# Exploring a nanobody against a Roadblock/LC7 domain protein

The target is a Roadblock/LC7 domain protein from Boseongicola.

Target sequence: MDVTKALDQFRADVEGCDLAAFADLNTSMILCVSASTRHAQEELDALTETAAAVLDGAISEGAQSLIGGEKAQTAITMTPVDVRVYLRASPAKSEALICLCSPDADMAKIVARGSATLASIMAEG

Starting nanobody, numbered sequentially along the chain: QVQLQESGGGLVQPGGSLRLSCAASGRTFSGVSMGWFRQAPGKGREFVASIIVFKGSTDYTDSVKGRFTISRDNAKNTMYLQMNNLKPEDTATYYCARSSSIRRRLRPEDVSHWGQGTQVTVSS

The predicted pose of the binder on its target:
């Protein structure tokens, strides 16, 4: 499987997603990215650091401690200008999918198709 | 843009060892797989070894199995090739490679970014 092509297909399927990135939360490193517009390295770094913070960091640890559960599997941040979806591959894995989408994007479809894409990447090799 | 820089090549006697390094510039792009290819004069680039970055799975061409070891330091975004028991037929320019393809054995057409190359010469 070519992961960039898989991310291209995901973005085509869900409409309204400018960027999809496959990343490692432990190193805050993007492994592969698909985007419709150019993104500066600083912007990509910030997305990856945010993904690690919301899925593994103090926010995730606080929720886990309060309600007694596993690390966050999905995180969504919303502003008037974008929706960002962060998907963890599984509770035991550090790989994640980061999506930067329009505020009108279908979040349920992003989560469903993004999870399927991420599962497909993780099953290969 | 990702840039790949190899180092560690040189002249070594048969039976000797070398360790090649490949540093990727940019903090956010290592690829999903990385590997080493080699090219002797007048020949095409030949697959040597690969590693799937997020799984750690490795593969080797048959002629180097048991002698070469590919590894990666995730914290430094650096890949290594430990080459032991070197033979004259290992003489080549060695290229670091990055790919978005998840394959056990990379082909040259799977490679998205190549390094500049480092020369390894095994001679008496």
């Amino acid at each position: 499987m070519d992961v960039t092509k898989a991310l291209d297909q995901f973005r085509a399927d869900v409409e309204g997603c400018d960027l999809a990135a496959f990343a490692d939360l432990n190193t805050s490193m993007i492994l592969c990215v698909s985007a419709s517009t150019r993104h500066a390295q600083e912007e990509l770094d910030a997305l990856t650091e945010t993904a690690a913070a919301v899925l593994d960091g103090a926010i995730s640890e606080g929720a886990q401690s309060l309600i007694g559960g596993e690390k966050a599997q999905t995180a969504i941040t919303m502003t008037p200008v974008d929706v960002r979806v962060y998907l963890r591959a599984s509770p035991a894995k550090s790989e994640a999918l980061i999506c930067l989408c329009s505020p009108d994007a279908d979040m349920a479809k992003i989560v469903a198709r993004g999870s399927a894409t991420l599962a497909s990447i993780m099953a290969e090799g | 843009q990702v840039q790949l820089q190899e180092s560690g090549g040189g002249l070594v006697q048969p039976g000797g060892s070398l360790r090649l390094s490949c540093a990727a510039s940019g903090r956010t792009f290592s690829g999903v797989s990385m590997g080493w290819f080699r090219q002797a004069p007048g020949k095409g680039r030949e697959f040597v070894a690969s590693i799937i970055v997020f799984k750690g799975s490795t593969d080797y061409t048959d002629s180097v199995k048991g002698r070469f070891t590919i590894s990666r330091d995730n914290a430094k975004n650096t890949m290594y090739l430990q080459m032991n028991n070197l033979k004259p037929e290992d003489t080549a320019t060695y290229y670091c490679a990055r790919s978005s393809s998840i394959r056990r054995r990379l082909r040259p057409e799977d490679v998205s970014h190549w390094g500049q190359g480092t020369q390894v010469t095994v001679s008496s």

All structures and binding changes here are computed predictions, not measurements.

## 1. T28Q/S101E

What do longer polar side chains do in CDR1 and CDR3? Binder T28 touches target I30 and hydrogen-bonds to Q41, while binder S101 only grazes target M1 and D2.

Prediction: The pair is expected to enhance affinity and becomes the running best. Q28 rests against target Q41 and L44. E101 hydrogen-bonds to the target's M1 backbone, despite lying near the like-charged D2. Binder R27 gains a backbone bond with target I30. The added contacts may explain the gain, though neither mutation is tested alone.

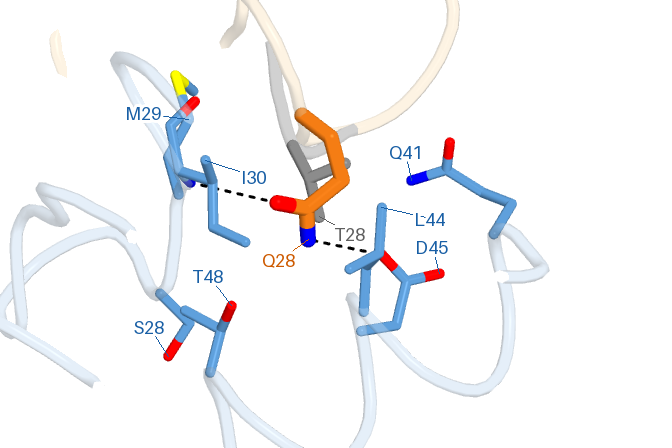
T28Q near target I30, Q41 and L44, with the old side chain gray, the new one orange and target residues blue. Throughout, dashed lines are the polar contacts of just the one model drawn; the text counts only contacts that most of the models share.

## 2. R27K/F54Y

How do conservative substitutions fare? In CDR1, R27 forms a salt bridge with target E49 and a backbone bond with I30. In CDR2, F54 nestles among target F22, E95, I121 and M122.

Prediction: Predicted affinity decreases. K27 loses both interactions, suggesting that charge alone cannot replace arginine's reach and bonding geometry. Y54 hydrogen-bonds to target E95 but leaves I121 and M122, perhaps a poor trade for nonpolar contact.

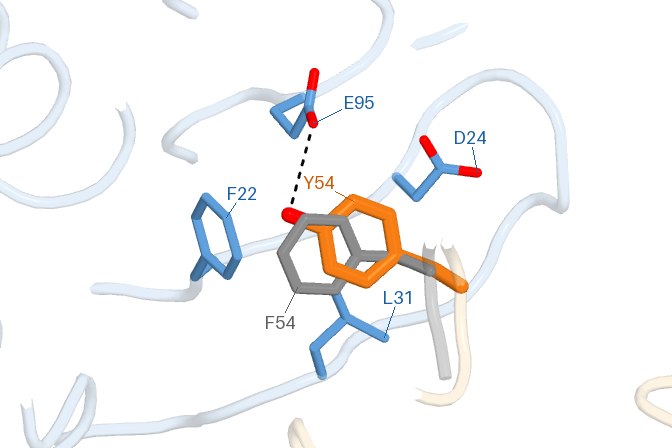
F54Y with target F22, D24, L31 and E95, the old binder laid onto the new pose.

## 3. S30Y/V53K

What about an aromatic ring in CDR1 and a charge in CDR2? Binder S30 touches target M29, and binder V53 touches target L31.

Prediction: This variant is expected to reduce affinity. Y30 still meets target M29, but K53 finds no lasting partner, and binder R27 and G31 lose their backbone bonds. Lysine probably suits the leucine surface poorly, and tyrosine may displace the loop.

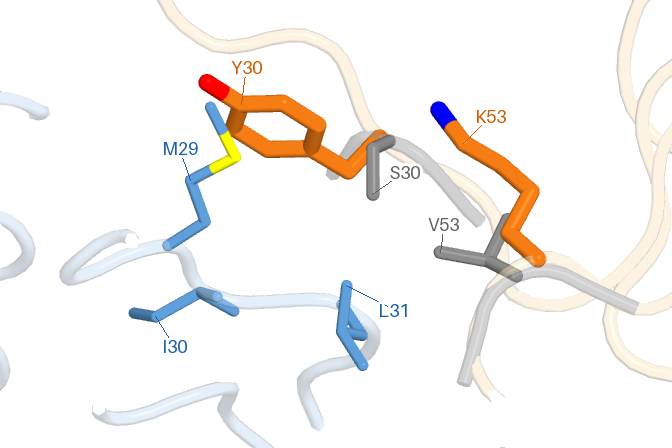
S30Y/V53K beside target M29, I30 and L31.

## 4. Q28F/R104S

How does the interface respond to a ring at 28 and a shorter residue at 104? Binder Q28 lies against target Q41 and L44, while R104 in CDR3 only brushes target G125.

Prediction: A decrease in affinity is predicted. F28 scarcely reaches target Q41, S104 has no steady contact, and binder R27 loses its backbone bond. The rigid ring may fit this helix surface less well than a polar side chain.

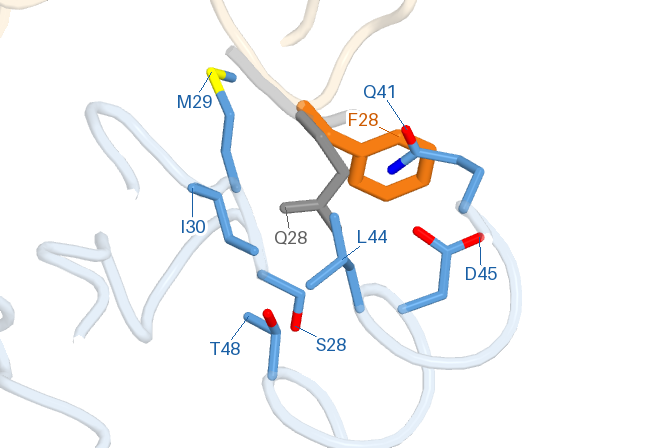
Q28F near target I30, Q41 and L44.

## 5. F29P/G31F

What happens when CDR1 becomes stiffer? Binder F29 touches target V33, and binder G31 forms a backbone hydrogen bond with L31 in a target strand.

Prediction: Affinity is expected to fall. F31 keeps that bond and adds contact with target M29, but P29 hardly meets the strand, and binder R27, S30 and V53 lose contacts. Adding proline and removing glycine both restrict the backbone, which may hinder its fit.

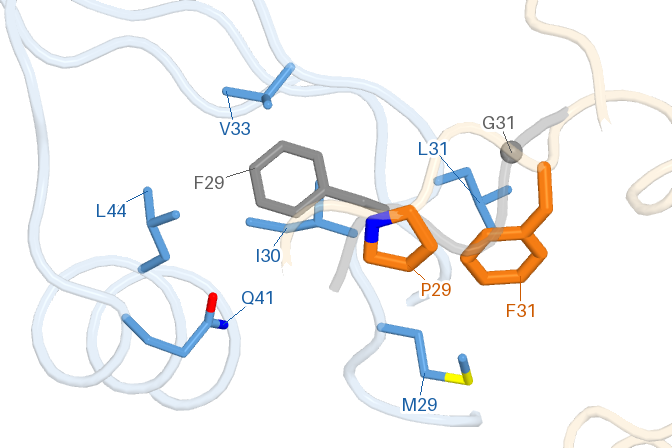
F29P/G31F beside target M29, I30, L31 and V33.

## 6. F29V/F54V

What if valines replace two phenylalanines? Binder F29 meets target V33, while F54 spans target F22, E95, I121 and M122.

Prediction: The mutations are expected to reduce affinity. V29 touches target I30 instead, and V54 retains only F22. Valine is hydrophobic but probably too small to fill the site at 54.

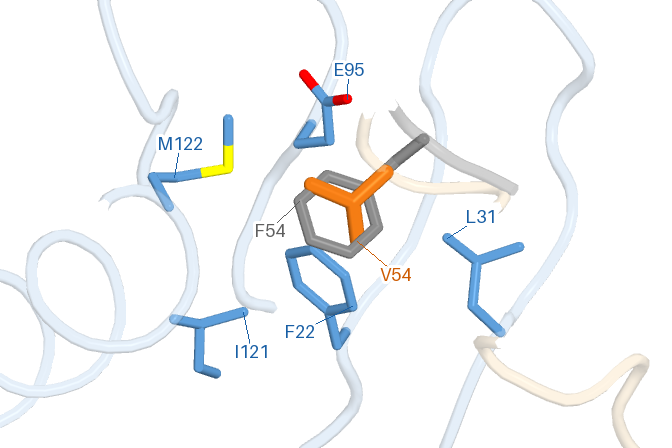
F54V among target F22, L31, E95, I121 and M122.

## 7. R27S/G31A

How do two small residues fare in CDR1? Binder R27 bonds with target E49 and the I30 backbone, and binder G31 with the target's L31 backbone.

Prediction: Predicted affinity drops. All these bonds disappear, leaving S27 and A31 with only glancing contact. Serine lacks arginine's reach and charge. Alanine's role is less clear, since the larger F31 keeps the backbone bond.

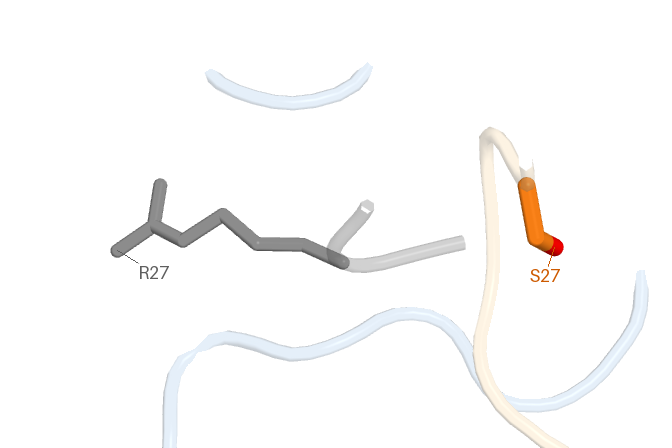
R27S, with the old binder laid onto the new pose and no target residue close enough to draw.

## 8. F29D/S30L

What follows from making position 29 acidic and 30 hydrophobic? Binder F29 touches target V33, and binder S30 touches target M29.

Prediction: Predicted affinity increases, making this the running best. D29 forms a backbone bond with target I30, and L30 forms one with target L31 while touching M29. Binder R27 gains a salt bridge to target D45, and Q28 a hydrogen bond to target Q41. Together, the mutations appear to align CDR1 more closely with the target strand.

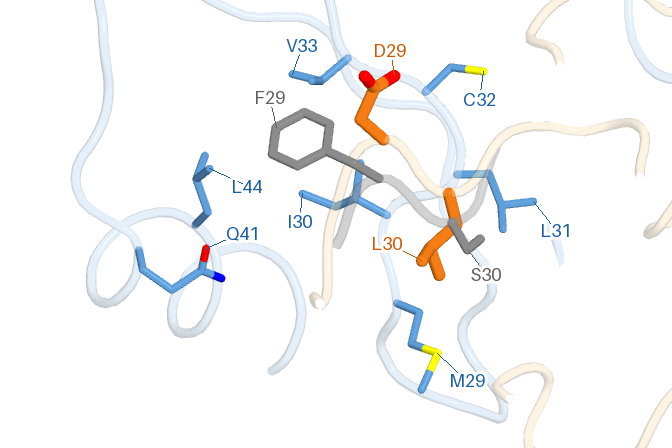
F29D/S30L along target M29, I30, L31 and V33.

## 9. D29S/V53P

What do serine in CDR1 and proline in CDR2 bring? Binder D29 bonds to target I30 through its backbone, and binder V53 touches target L31.

Prediction: Predicted affinity decreases sharply, and no reliable binding arrangement emerges. Proline might distort CDR2, or serine might fail to support CDR1's shape, but there are no dependable contacts to tell which.

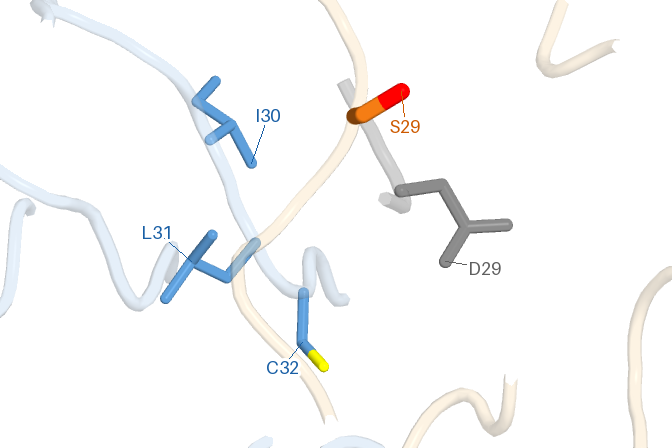
D29S near target I30, L31 and C32, the variant laid onto the earlier design's pose.

## 10. Q28T/L30R

How does threonine at 28 combine with a positive charge at 30? Binder Q28 touches target I30 and hydrogen-bonds to Q41. Binder L30 touches target M29 and bonds to the L31 backbone.

Prediction: This combination is expected to reduce affinity. T28 bonds to target Q41, but R30's backbone bond goes to target I30 instead of L31. Binder R27 loses its bridge to target D45. The shifted strand pairing may be responsible.

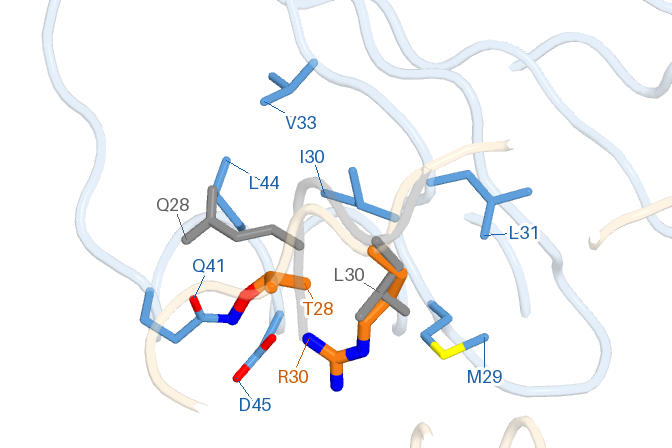
Q28T/L30R near target M29, I30, L31 and Q41.

## 11. V32A/S57G

What does trimming two side chains do? V32 in CDR1 contacts target V3, F22 and L31, while S57 in CDR2 only skims target G125.

Prediction: Predicted affinity is essentially unchanged, and the running best stays. A32 keeps only target V3, and G57 has no steady partner. New contacts, including binder F54 with target L31 and binder D29 with target V33, may compensate.

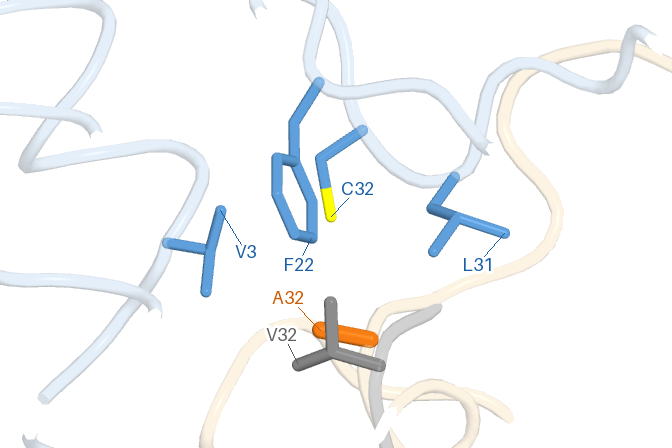
V32A facing target V3, F22 and L31.

## 12. L30V/G31V

What happens with adjacent valines in CDR1? Binder L30 and G31 both form backbone bonds with target L31, and L30 also touches target M29.

Prediction: Lower affinity is expected. V31 keeps its bond and touches target M29, but V30 loses both interactions. Binder R27 also loses its bonds to target I30 and D45. Branching so near the backbone may interfere with the loop's alignment.

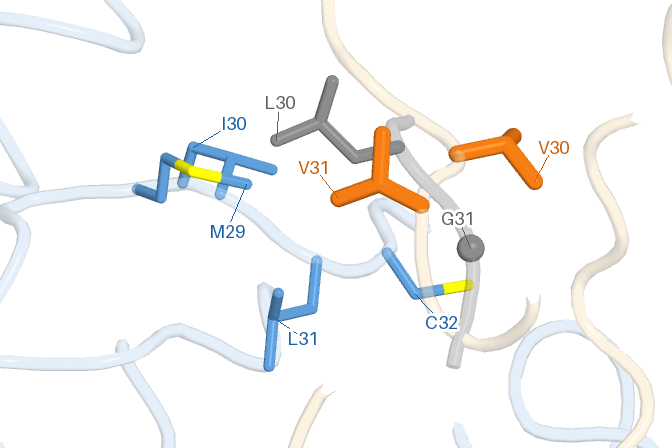
L30V/G31V beside target M29, I30, L31 and C32.

## 13. Q28T/D29F

What if two starting residues return alongside L30? Binder Q28 contacts target I30 and Q41, and D29 bonds to the target's I30 backbone.

Prediction: The variant is expected to reduce affinity greatly. T28 keeps both partners, but F29 makes only faint contact, and binder positions 27, 29, 30 and 31 lose their backbone bonds. This suggests that aspartate supports the strand pairing when leucine is its neighbor.

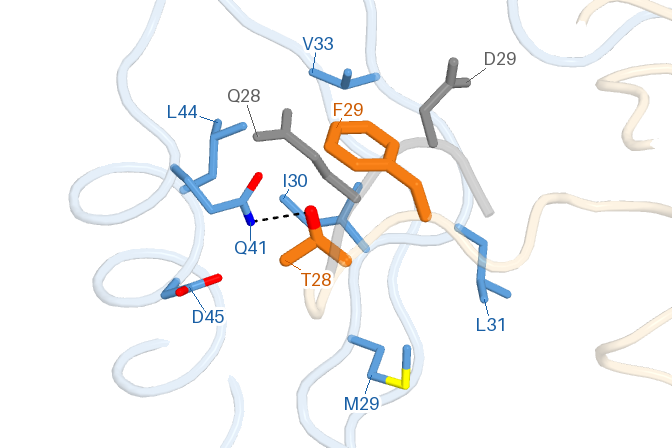
Q28T/D29F near target M29, I30, L31 and Q41.

## 14. K55W/S100F

How do large aromatics fare at two polar positions? K55 in CDR2 hydrogen-bonds to the backbone of target M122 and E124. S100 in CDR3 hydrogen-bonds to target D2 and the V3 backbone.

Prediction: Predicted affinity falls steeply, and the binder cannot be placed with confidence. Lost polar bonds or crowding at the target's chain ends are plausible causes, and either mutation could be responsible.

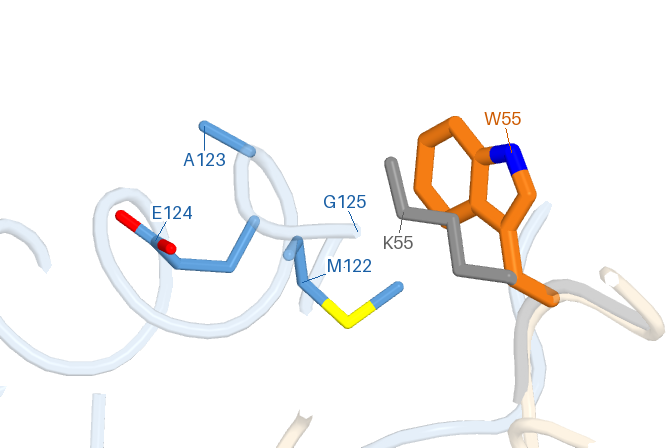
K55W near target M122, A123, E124 and G125, the variant laid onto the earlier design's pose.

## 15. L30Y/E101D

What comes of a ring at 30 and a shorter acid at 101? Binder L30 touches target M29 and bonds to the L31 backbone. Binder E101 bonds to the target's M1 backbone and sits against D2.

Prediction: A loss of affinity is expected. D101 retains the bond and the like-charge pairing. Y30, like R30, shifts its backbone bond to target I30, and binder R27 loses its own. The altered CDR1 pairing seems the likelier cause.

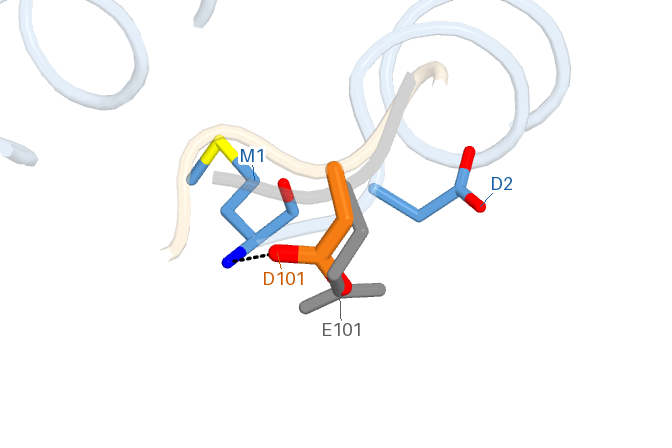
E101D beside target M1 and D2.

## 16. Q28T/E101I

How does threonine at 28 combine with a nonpolar residue at 101? Binder Q28 contacts target I30 and Q41, while E101 bonds to the target's M1 backbone beside the acidic D2.

Prediction: The pair is expected to enhance affinity and becomes the running best. T28 hydrogen-bonds to target Q41 and the I30 backbone. I101 touches target D2 without charge repulsion. Binder R27 now bonds to the target's H39 backbone, giving up I30 and D45. Relieved repulsion and T28's bonds may both contribute.

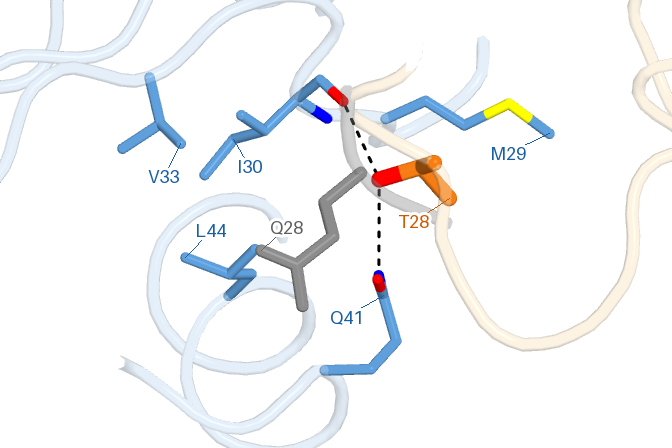
Q28T near target M29, I30, Q41 and L44.

## The final design

Variant 16 is the best overall, with a confidently modelled interface and much higher predicted affinity than the start. It carries F29D/S30L/S101I, with position 28 back to threonine.

Final sequence: QVQLQESGGGLVQPGGSLRLSCAASGRTDLGVSMGWFRQAPGKGREFVASIIVFKGSTDYTDSVKGRFTISRDNAKNTMYLQMNNLKPEDTATYYCARSSIIRRRLRPEDVSHWGQGTQVTVSS

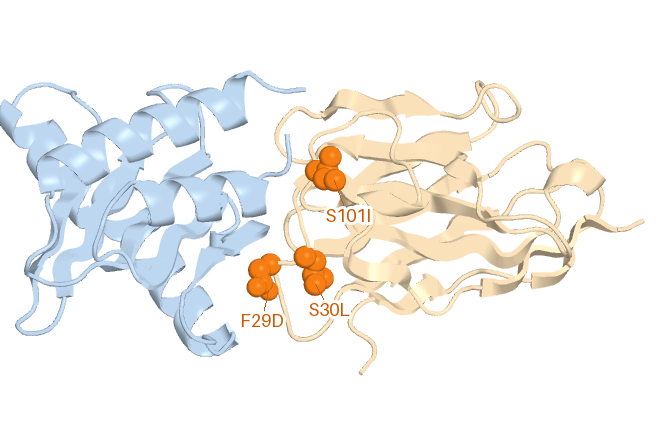
The final complex, with the target pale blue, the binder pale orange and side chains that differ from the start as orange spheres.

## What this target wants

Because mutations come in pairs, preferences at single positions are inferences.

In CDR1, the predictions favor backbone pairing with target I30 and L31, supported by binder D29, L30 and G31. They favor arginine at 27, although its partners vary, and threonine or glutamine at 28 for hydrogen bonding to target Q41. Binder V32 covers target V3, F22 and L31, but alanine appears tolerated.

In CDR2, they favor valine at 53, phenylalanine at 54 against target F22, I121 and M122, and lysine at 55 for the target's C-terminal backbone. In CDR3, binder S100 and I102 hold the target's N-terminus, and the favored design has uncharged isoleucine at 101 beside target D2.

The predictions argue against replacing G31, shrinking F54, or putting tyrosine, arginine or valine at 30. The largest predicted losses accompany replacement of binder D29, once with proline at 53, and aromatics at 55 and 100 together.